# Designing a minibinder against a Microbulbifer STAS/SEC14 domain-containing protein

The target is a STAS/SEC14 domain-containing protein from Microbulbifer.

Target sequence: MNFNISYRPIGGIARVLFYGPVGFAEKMEAAARLVEKYRHRVPLRVLLDMRYARASVTLEEQRQFTSFIAEHPVLRRAYIAVLHPRNRCTSPLASDGTCLCRHSSREFVAEAEAEAWLTQTKGSPRPLLR

Starting binder: GDGDDAAAAVVAQFRRLLRYLRRNIMEELRSGEISPAEARRLWREEVRRAVANFREELRRRRRQ

Here is the predicted structure of the unmutated complex.
């Protein structure tokens, strides 16, 4: 499966990068690996990078994935920024299949804005020095 | 034509992906999250997977 998970200690961001076809199985596997590696760093700040991915989940699969996130003891507390390609500026009605529809998630097309939101949006975040 | 434009877009996306992957690995290395040996291993594996995906994307576009 074509995804990479990396961790950025400055800001405490876990990056999940997809490239190529991304179906329900890829999303579920990436979520499992993210929890396995980083559950000790709750609440997670996740950059979900879809800029190089070709999403192929159905609406029902996306609803299942959204419910899975909302009910998961680690992931339900996560802040998740979803990073889209710039040419994906179509008006994605609620049927887009990528929206998590929760106050702790947000959609972006610029990486810097996504990272700023993850590190600064909840009150007075202080970057941890090494 | 349109096929040539589509292939050029796939190549451009592949180049951006490789730059991003390298940047992320180097940032982990600089911050001490991974060792130099781990960084080399990750880079080799990620490049291999990215190239395989790029070739498949080109094949998919040629069928159109």
């Amino acid at each position: 499966m074509n995804f990479n998970i990396s961790y950025r200690p400055i800001g405490g961001i876990a990056r999940v990068l997809f490239y190529g076809p991304v179906g329900f199985a890829e999303k579920m596997e990436a979520a499992a690996r993210l929890v396995e590696k980083y559950r000790h760093r709750v609440p997670l700040r996740v950059l979900l990078d879809m800029r190089y991915a070709r999403a192929s989940v159905t609406l029902e699969e996306q609803r299942q994935f959204t419910s899975f996130i909302a009910e998961h003891p680690v992931l339900r507390r996560a802040y998740i920024a979803v990073l889209h390609p710039r040419n994906r500026c179509t008006s994605p009605l609620a049927s887009d299949g990528t929206c998590l529809c929760r106050h702790s998630s947000r959609e972006f097309v610029a990486e810097a804005e996504a990272e700023a939101w993850l590190t600064q949006t909840k009150g007075s975040p202080r970057p941890l020095l090494r | 034509g349109d096929g040539d434009d589509a292939a050029a877009a796939v190549v451009a996306q592949f180049r951006r992906l490789l730059r991003y992957l390298r940047r992320n690995i180097m940032e982990e290395l600089r911050s001490g999250e991974i060792s130099p040996a781990e960084a080399r291993r990750l880079w080799r594996e990620e490049v291999r997977r990215a190239v395989a995906n790029f070739r498949e994307e080109l094949r998919r576009r040629r069928r159109q």

Every structure and binding outcome described here is a computational prediction, not a measurement.

## Polar contacts and the edges of the interface

Q: In trial 1, does E33A/E57Y bind better or worse than the starting design?

A: Far worse, by prediction. Originally, the binder's loop residue E33 rests against target P9, and E57 in its second helix forms a salt bridge with target R54. The variant cannot be placed reliably, so either loss might matter. The start remains the running best.

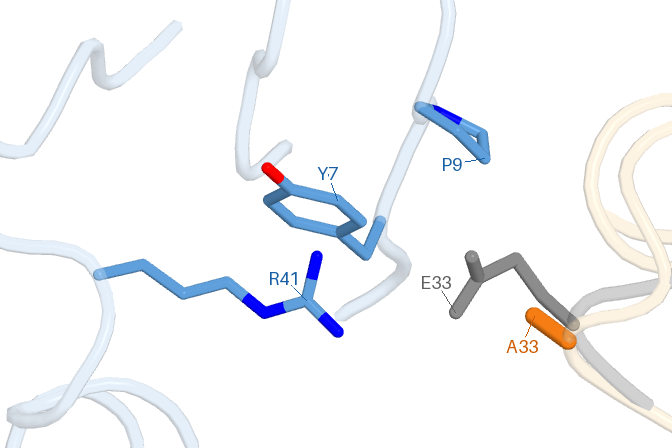
E33A near target Y7, P9 and R41, with the old side chain gray, the new one orange and target residues blue. Throughout, dashed lines are the polar contacts of just the one model drawn; the description keeps to bonds found in a majority of the models.

Q: Is E27D/S31D a stronger or weaker binder than the running best?

A: Weaker, as modelled, and differently positioned. In the binder's first helix, E27 pairs with target R8 and R15, whereas D27 finds no lasting partner, perhaps because aspartate is shorter. Binder position 31 leaves target P9 and only grazes N87.

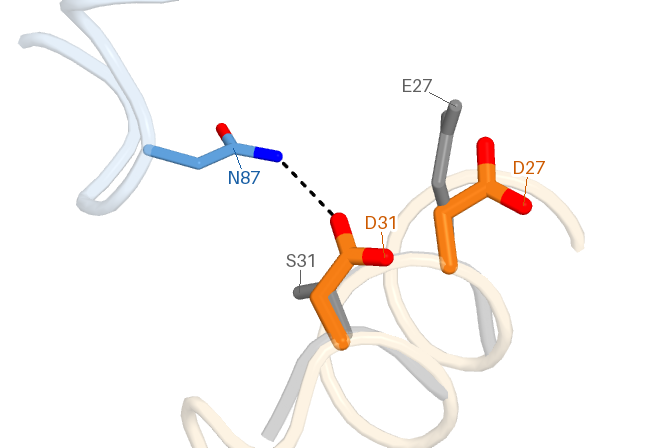
E27D/S31D with target N87.

Q: Would R49W/N53D hurt the binder's grip?

A: Yes, predicted binding weakens greatly. Binder R49 lies against target Y19 and hydrogen-bonds to it, while binder N53 brushes the same area. No dependable pose emerges to separate the effects of added bulk and altered charge.

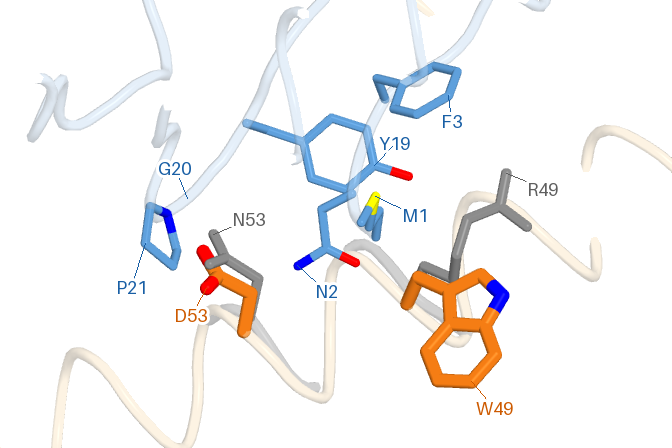
R49W/N53D near target N2, Y19, G20 and P21.

Q: Does Q13F/E33F bind more tightly than the running best?

A: No, less tightly in the prediction. Binder F33 keeps target P9 and adds Y7. Binder F13 still meets target Y52 but cannot make glutamine's hydrogen bond to the target's R51 backbone, and binder R16 loses Y52. These losses may outweigh the added packing.

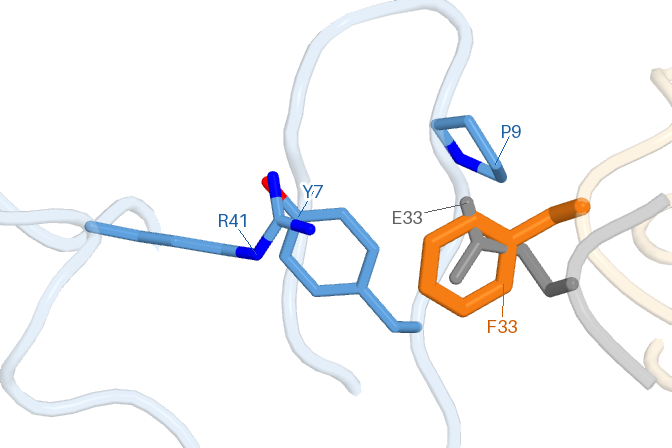
E33F near target Y7, P9 and R41.

Q: Could you check whether N53K/R60Y gives the target a stronger partner?

A: The prediction is a far weaker one. Binder N53 skims target N2 and Y19, and binder R60 sits near the similarly charged target R54. Removing that repulsion sounds helpful, but the variant has no trustworthy pose to explain the result.

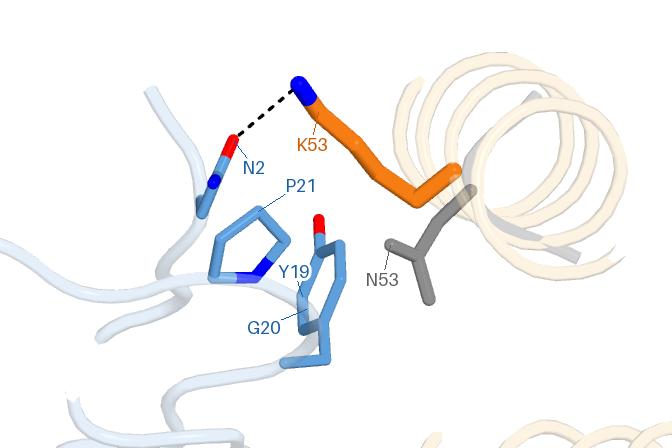
N53K near target N2, Y19, G20 and P21.

Q: Imagine the running best with only Q13M/S31W changed. How would affinity compare?

A: Predicted affinity is comparable, and the pair is not kept. Binder W31 extends from target P9 to I10. Binder M13 keeps target Y52 but drops the bond to R51, and binder E27 loses target R8. Gains and losses may cancel.

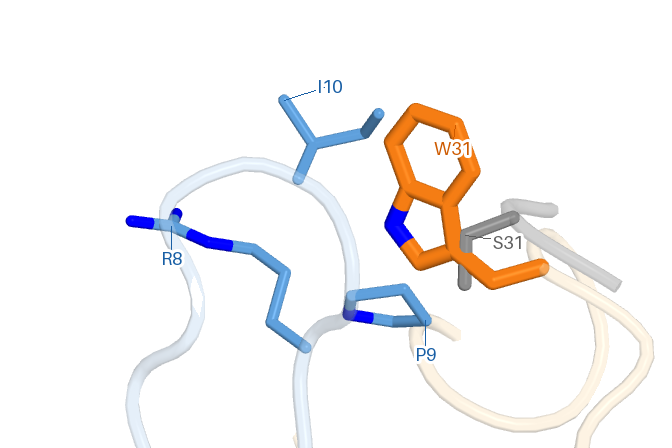
S31W near target R8, P9 and I10.

## The helices against the target's strands

Q: I'm considering ordering L21R/E27D. Does it bind better or worse?

A: Far worse; computed binding drops sharply, leaving no reliable pose. Binder L21 lies on target N4 and L17, where a charged arginine is plausibly hard to bury. Shortening binder E27 may also disrupt its salt bridges.

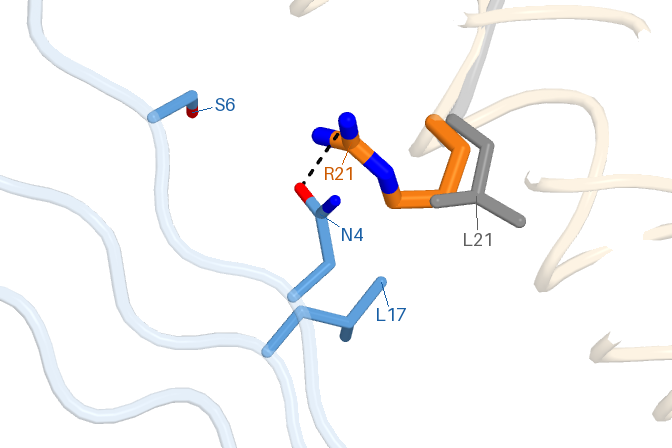
L21R near target N4, S6 and L17.

Q: Is E27R/E57S stronger or weaker than the running best?

A: Much weaker, by prediction. The two binder glutamates pair with target R8, R15 and R54. The variant's placement is uncertain, but reversing one charge and removing the other probably suits these arginines poorly.

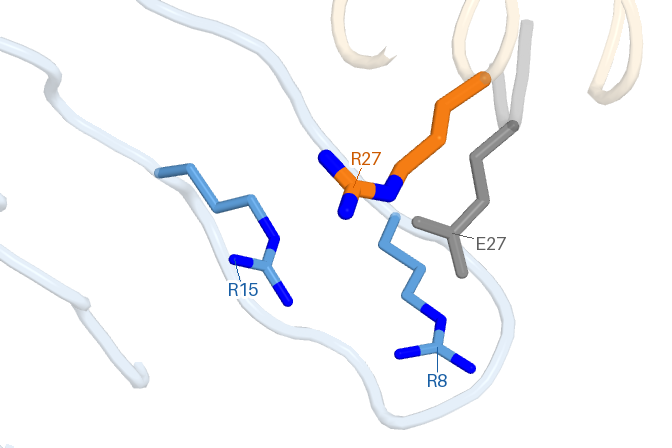
E27R near target R8 and R15.

Q: Would N24D/A50M loosen the binder's hold?

A: Yes, it is expected to weaken binding. Binder D24 turns a hydrogen bond with target R15 into a salt bridge and also bonds to S6. Binder M50 presses on target Y19, which alanine hardly reaches. Target L17 exchanges binder L21 for binder L17. These contacts do not clearly explain the decline.

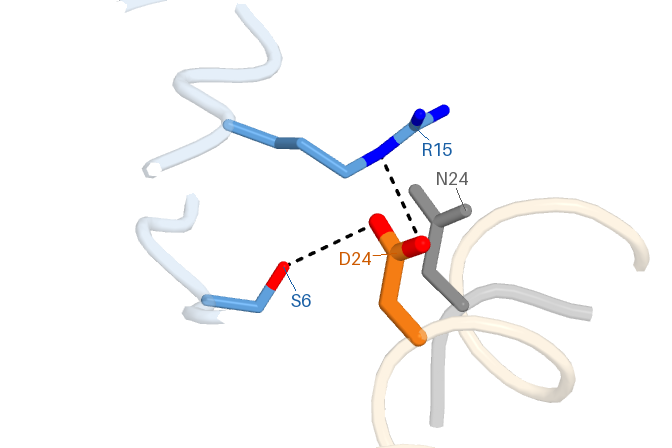
N24D near target S6 and R15.

Q: Does N24H/R49E bind the target more tightly?

A: No, far less tightly, as modelled. The substitutions replace the binder's hydrogen-bond partners for target R15 and Y19. Without a credible pose, neither can be singled out.

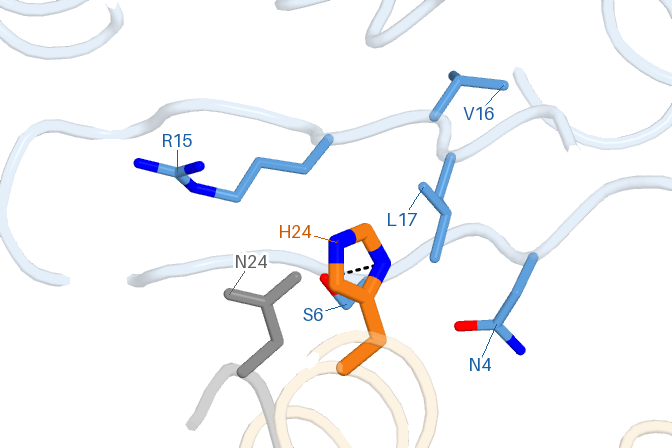
N24H near target N4, S6, R15 and L17.

Q: Does E46Y/R49H give the target a stronger partner?

A: No, a weaker one is predicted. In the binder's second helix, E46 hydrogen-bonds to target N4 and Y19, while tyrosine keeps only N4. Binder H49 still touches target Y19 but bonds to the target's M1 backbone instead. Losing both bonds to Y19 may be the cost.

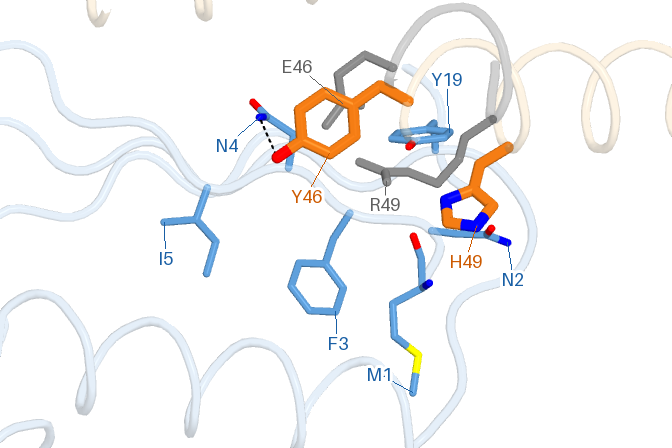
E46Y/R49H near target M1, N4 and Y19.

Q: Suppose the only change is E46H/R49Q. How would affinity compare?

A: Predicted affinity is far higher, and this becomes the running best. Binder H46 keeps the hydrogen bonds to target N4 and Y19 and adds packing against Y19. Binder Q49 stays against Y19 while moving its hydrogen bond to target N2, which binder N53 now bonds to as well. Mostly neutral polar groups seem to suit this patch, though the trial does not separate the substitutions.

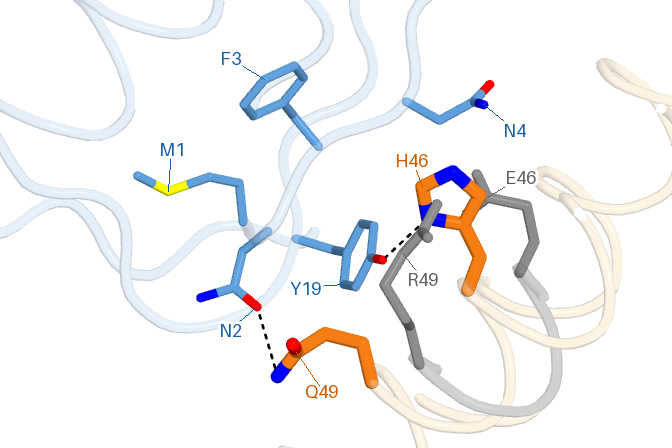
E46H/R49Q near target N2, N4 and Y19.

## The face of the first helix

Q: Before I order L17K/N24S, does it bind better or worse than the running best?

A: Far worse in the prediction, with no settled pose. Binder L17 nestles against target Y19 and Y52, whereas binder N24 now makes only glancing contacts. Placing a charge against those rings is the likelier cause, but is not tested alone.

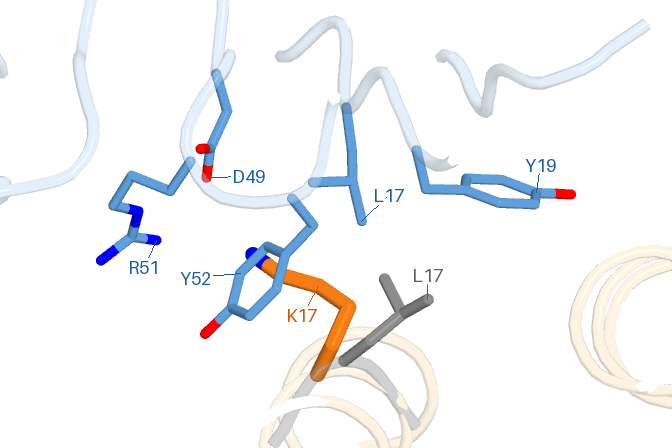
L17K near target L17, Y19, D49 and Y52.

Q: Is Y20L/E28M a stronger or weaker binder?

A: Much weaker, as computed. Binder Y20 only skims the target in the running best, while leucine settles against target L17 and Y52. Binder M28 keeps target S6 but lacks glutamate's hydrogen bond to the target's Y7 backbone. Binder E33 and N53 also lose target P9 and N2, respectively, which may add to the cost.

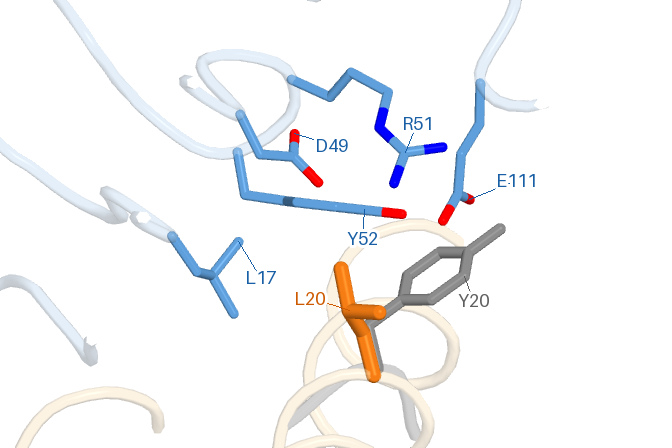
Y20L near target L17, R51, Y52 and E111.

Q: Would E27I/E28T hurt the grip?

A: No, predicted binding holds steady, and the running best stays. Binder I27 replaces a salt bridge to target R8 with packing, and binder T28 loses the bond to target Y7. Binder contacts with target P9 also go, but new ones with target Y19, S6 and Y38 may compensate.

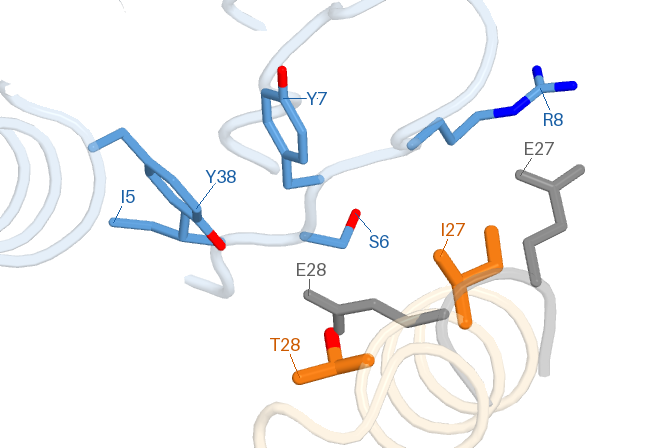
E27I/E28T near target S6, Y7, R8 and Y38.

## The hydrophobic center and outlying positions

Q: Does L21I/R60Y bind more tightly than the running best?

A: No, far less tightly, by prediction. Binder position 21 shifts from target N4 and L17 to Y19, perhaps because isoleucine branches closer to the backbone. Binder Y60 removes a like charge near target R54 but gains no stable contact.

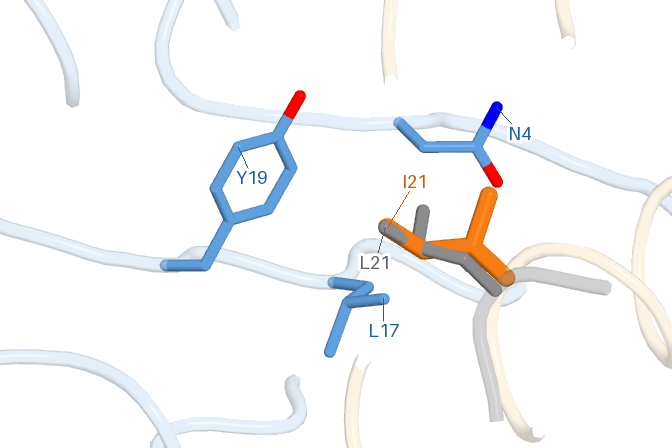
L21I near target N4, L17 and Y19.

Q: Could you check whether E57N/R60M makes a stronger partner?

A: It makes a much weaker one, as modelled. Binder N57 trades the salt bridge with target R54 for a hydrogen bond, and binder M60 replaces charge repulsion there with packing. Binder Q13 loses its bond to target R51 and binder Q49 loses target N2, suggesting a wider disturbance.

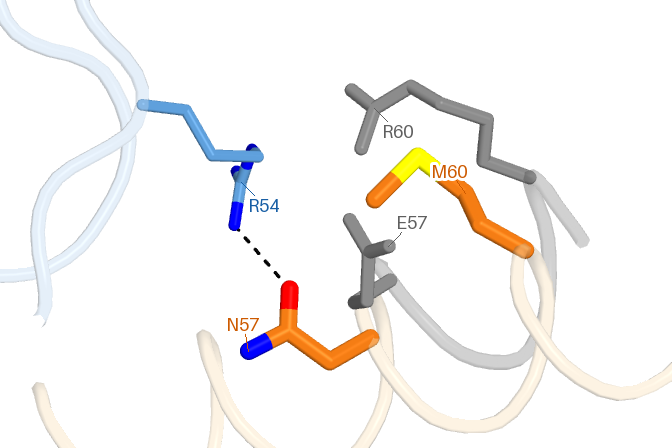
E57N/R60M beside target R54.

Q: Imagine a version differing only by Y20L/E28D. How would its affinity compare?

A: Computed affinity is higher, and this becomes the running best. Binder L20 again replaces tyrosine's faint contacts with packing on target L17 and Y52. Binder D28 preserves both the target S6 contact and the Y7 backbone bond. Binder L21 moves from target N4 to Y19, binder E33 from target P9 to Y7 and R41, and binder E27 releases target R8. Only position 28 distinguishes this trial from Y20L/E28M, so aspartate is favored over methionine, plausibly because it is small and polar.

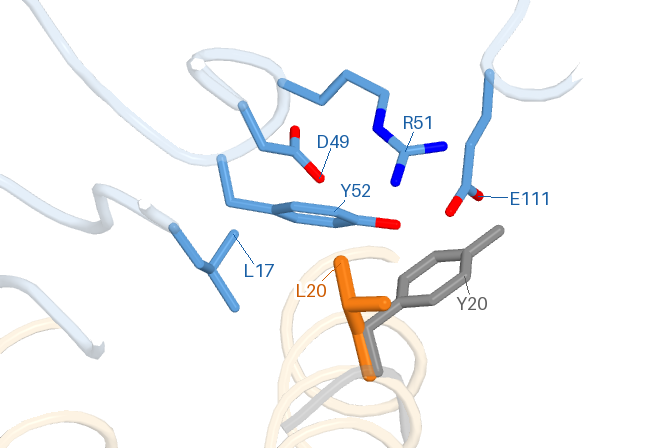
Y20L with target L17, D49, R51, Y52 and E111.

Q: If I order D4E/D5R, does it bind better or worse?

A: Neither; predicted binding is about the same, and the pair is not kept. These positions begin the binder's first helix and have no lasting target contact before or after.

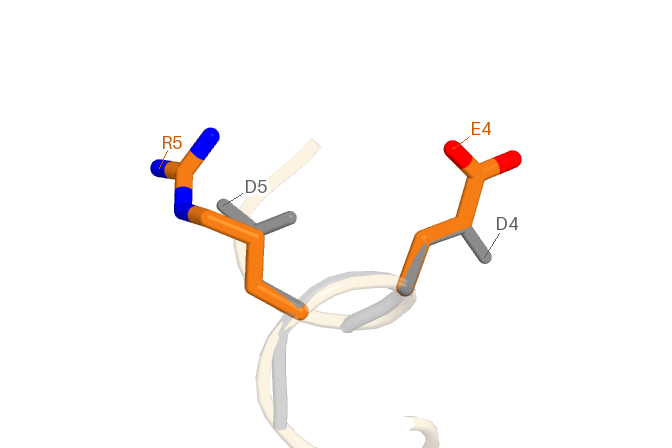
D4E/D5R, with no target residue close enough to draw.

## The whole interface

The overall best carries Y20L/E28D/E46H/R49Q. It is predicted to bind far better than the start, with a confidently modelled interface.

Final binder: GDGDDAAAAVVAQFRRLLRLLRRNIMEDLRSGEISPAEARRLWREHVRQAVANFREELRRRRRQ

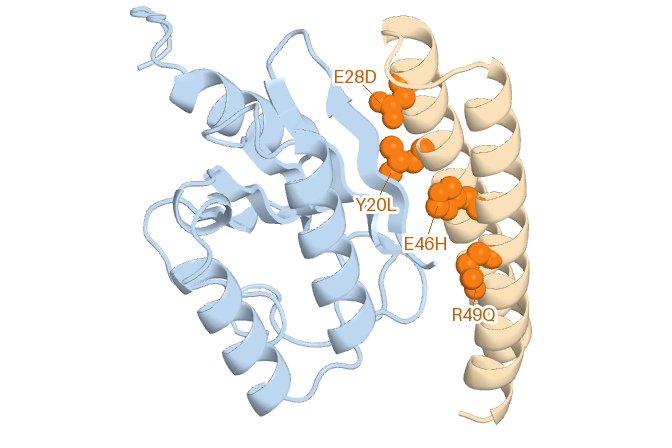
The final complex, with the target pale blue, the binder pale orange and side chains that differ from the start as orange spheres.

The predictions favor a hydrophobic center, with binder leucines 17, 20 and 21 covering target L17, Y19 and Y52, and binder Q13 and R16 also resting on Y52. Beside it, they favor hydrogen-bonding side chains: binder H46, Q49 and N53 for the patch formed by target N2, N4 and Y19, and binder D28 for the target's Y7 backbone. Complementary charges complete the interface, with binder R23, E27 and E33 meeting target E111, R15 and R41, respectively.

The predictions disfavor variants with positive charge at binder positions 17, 21 or 27, methionine at 28, tyrosine at 46, tryptophan, glutamate or histidine at 49, or a replacement for E57. Because substitutions come in pairs, most of these warnings are tentative. Extra contacts alone are not enough: the favored designs add packing while keeping hydrogen bonds to target N4, Y7 and Y19.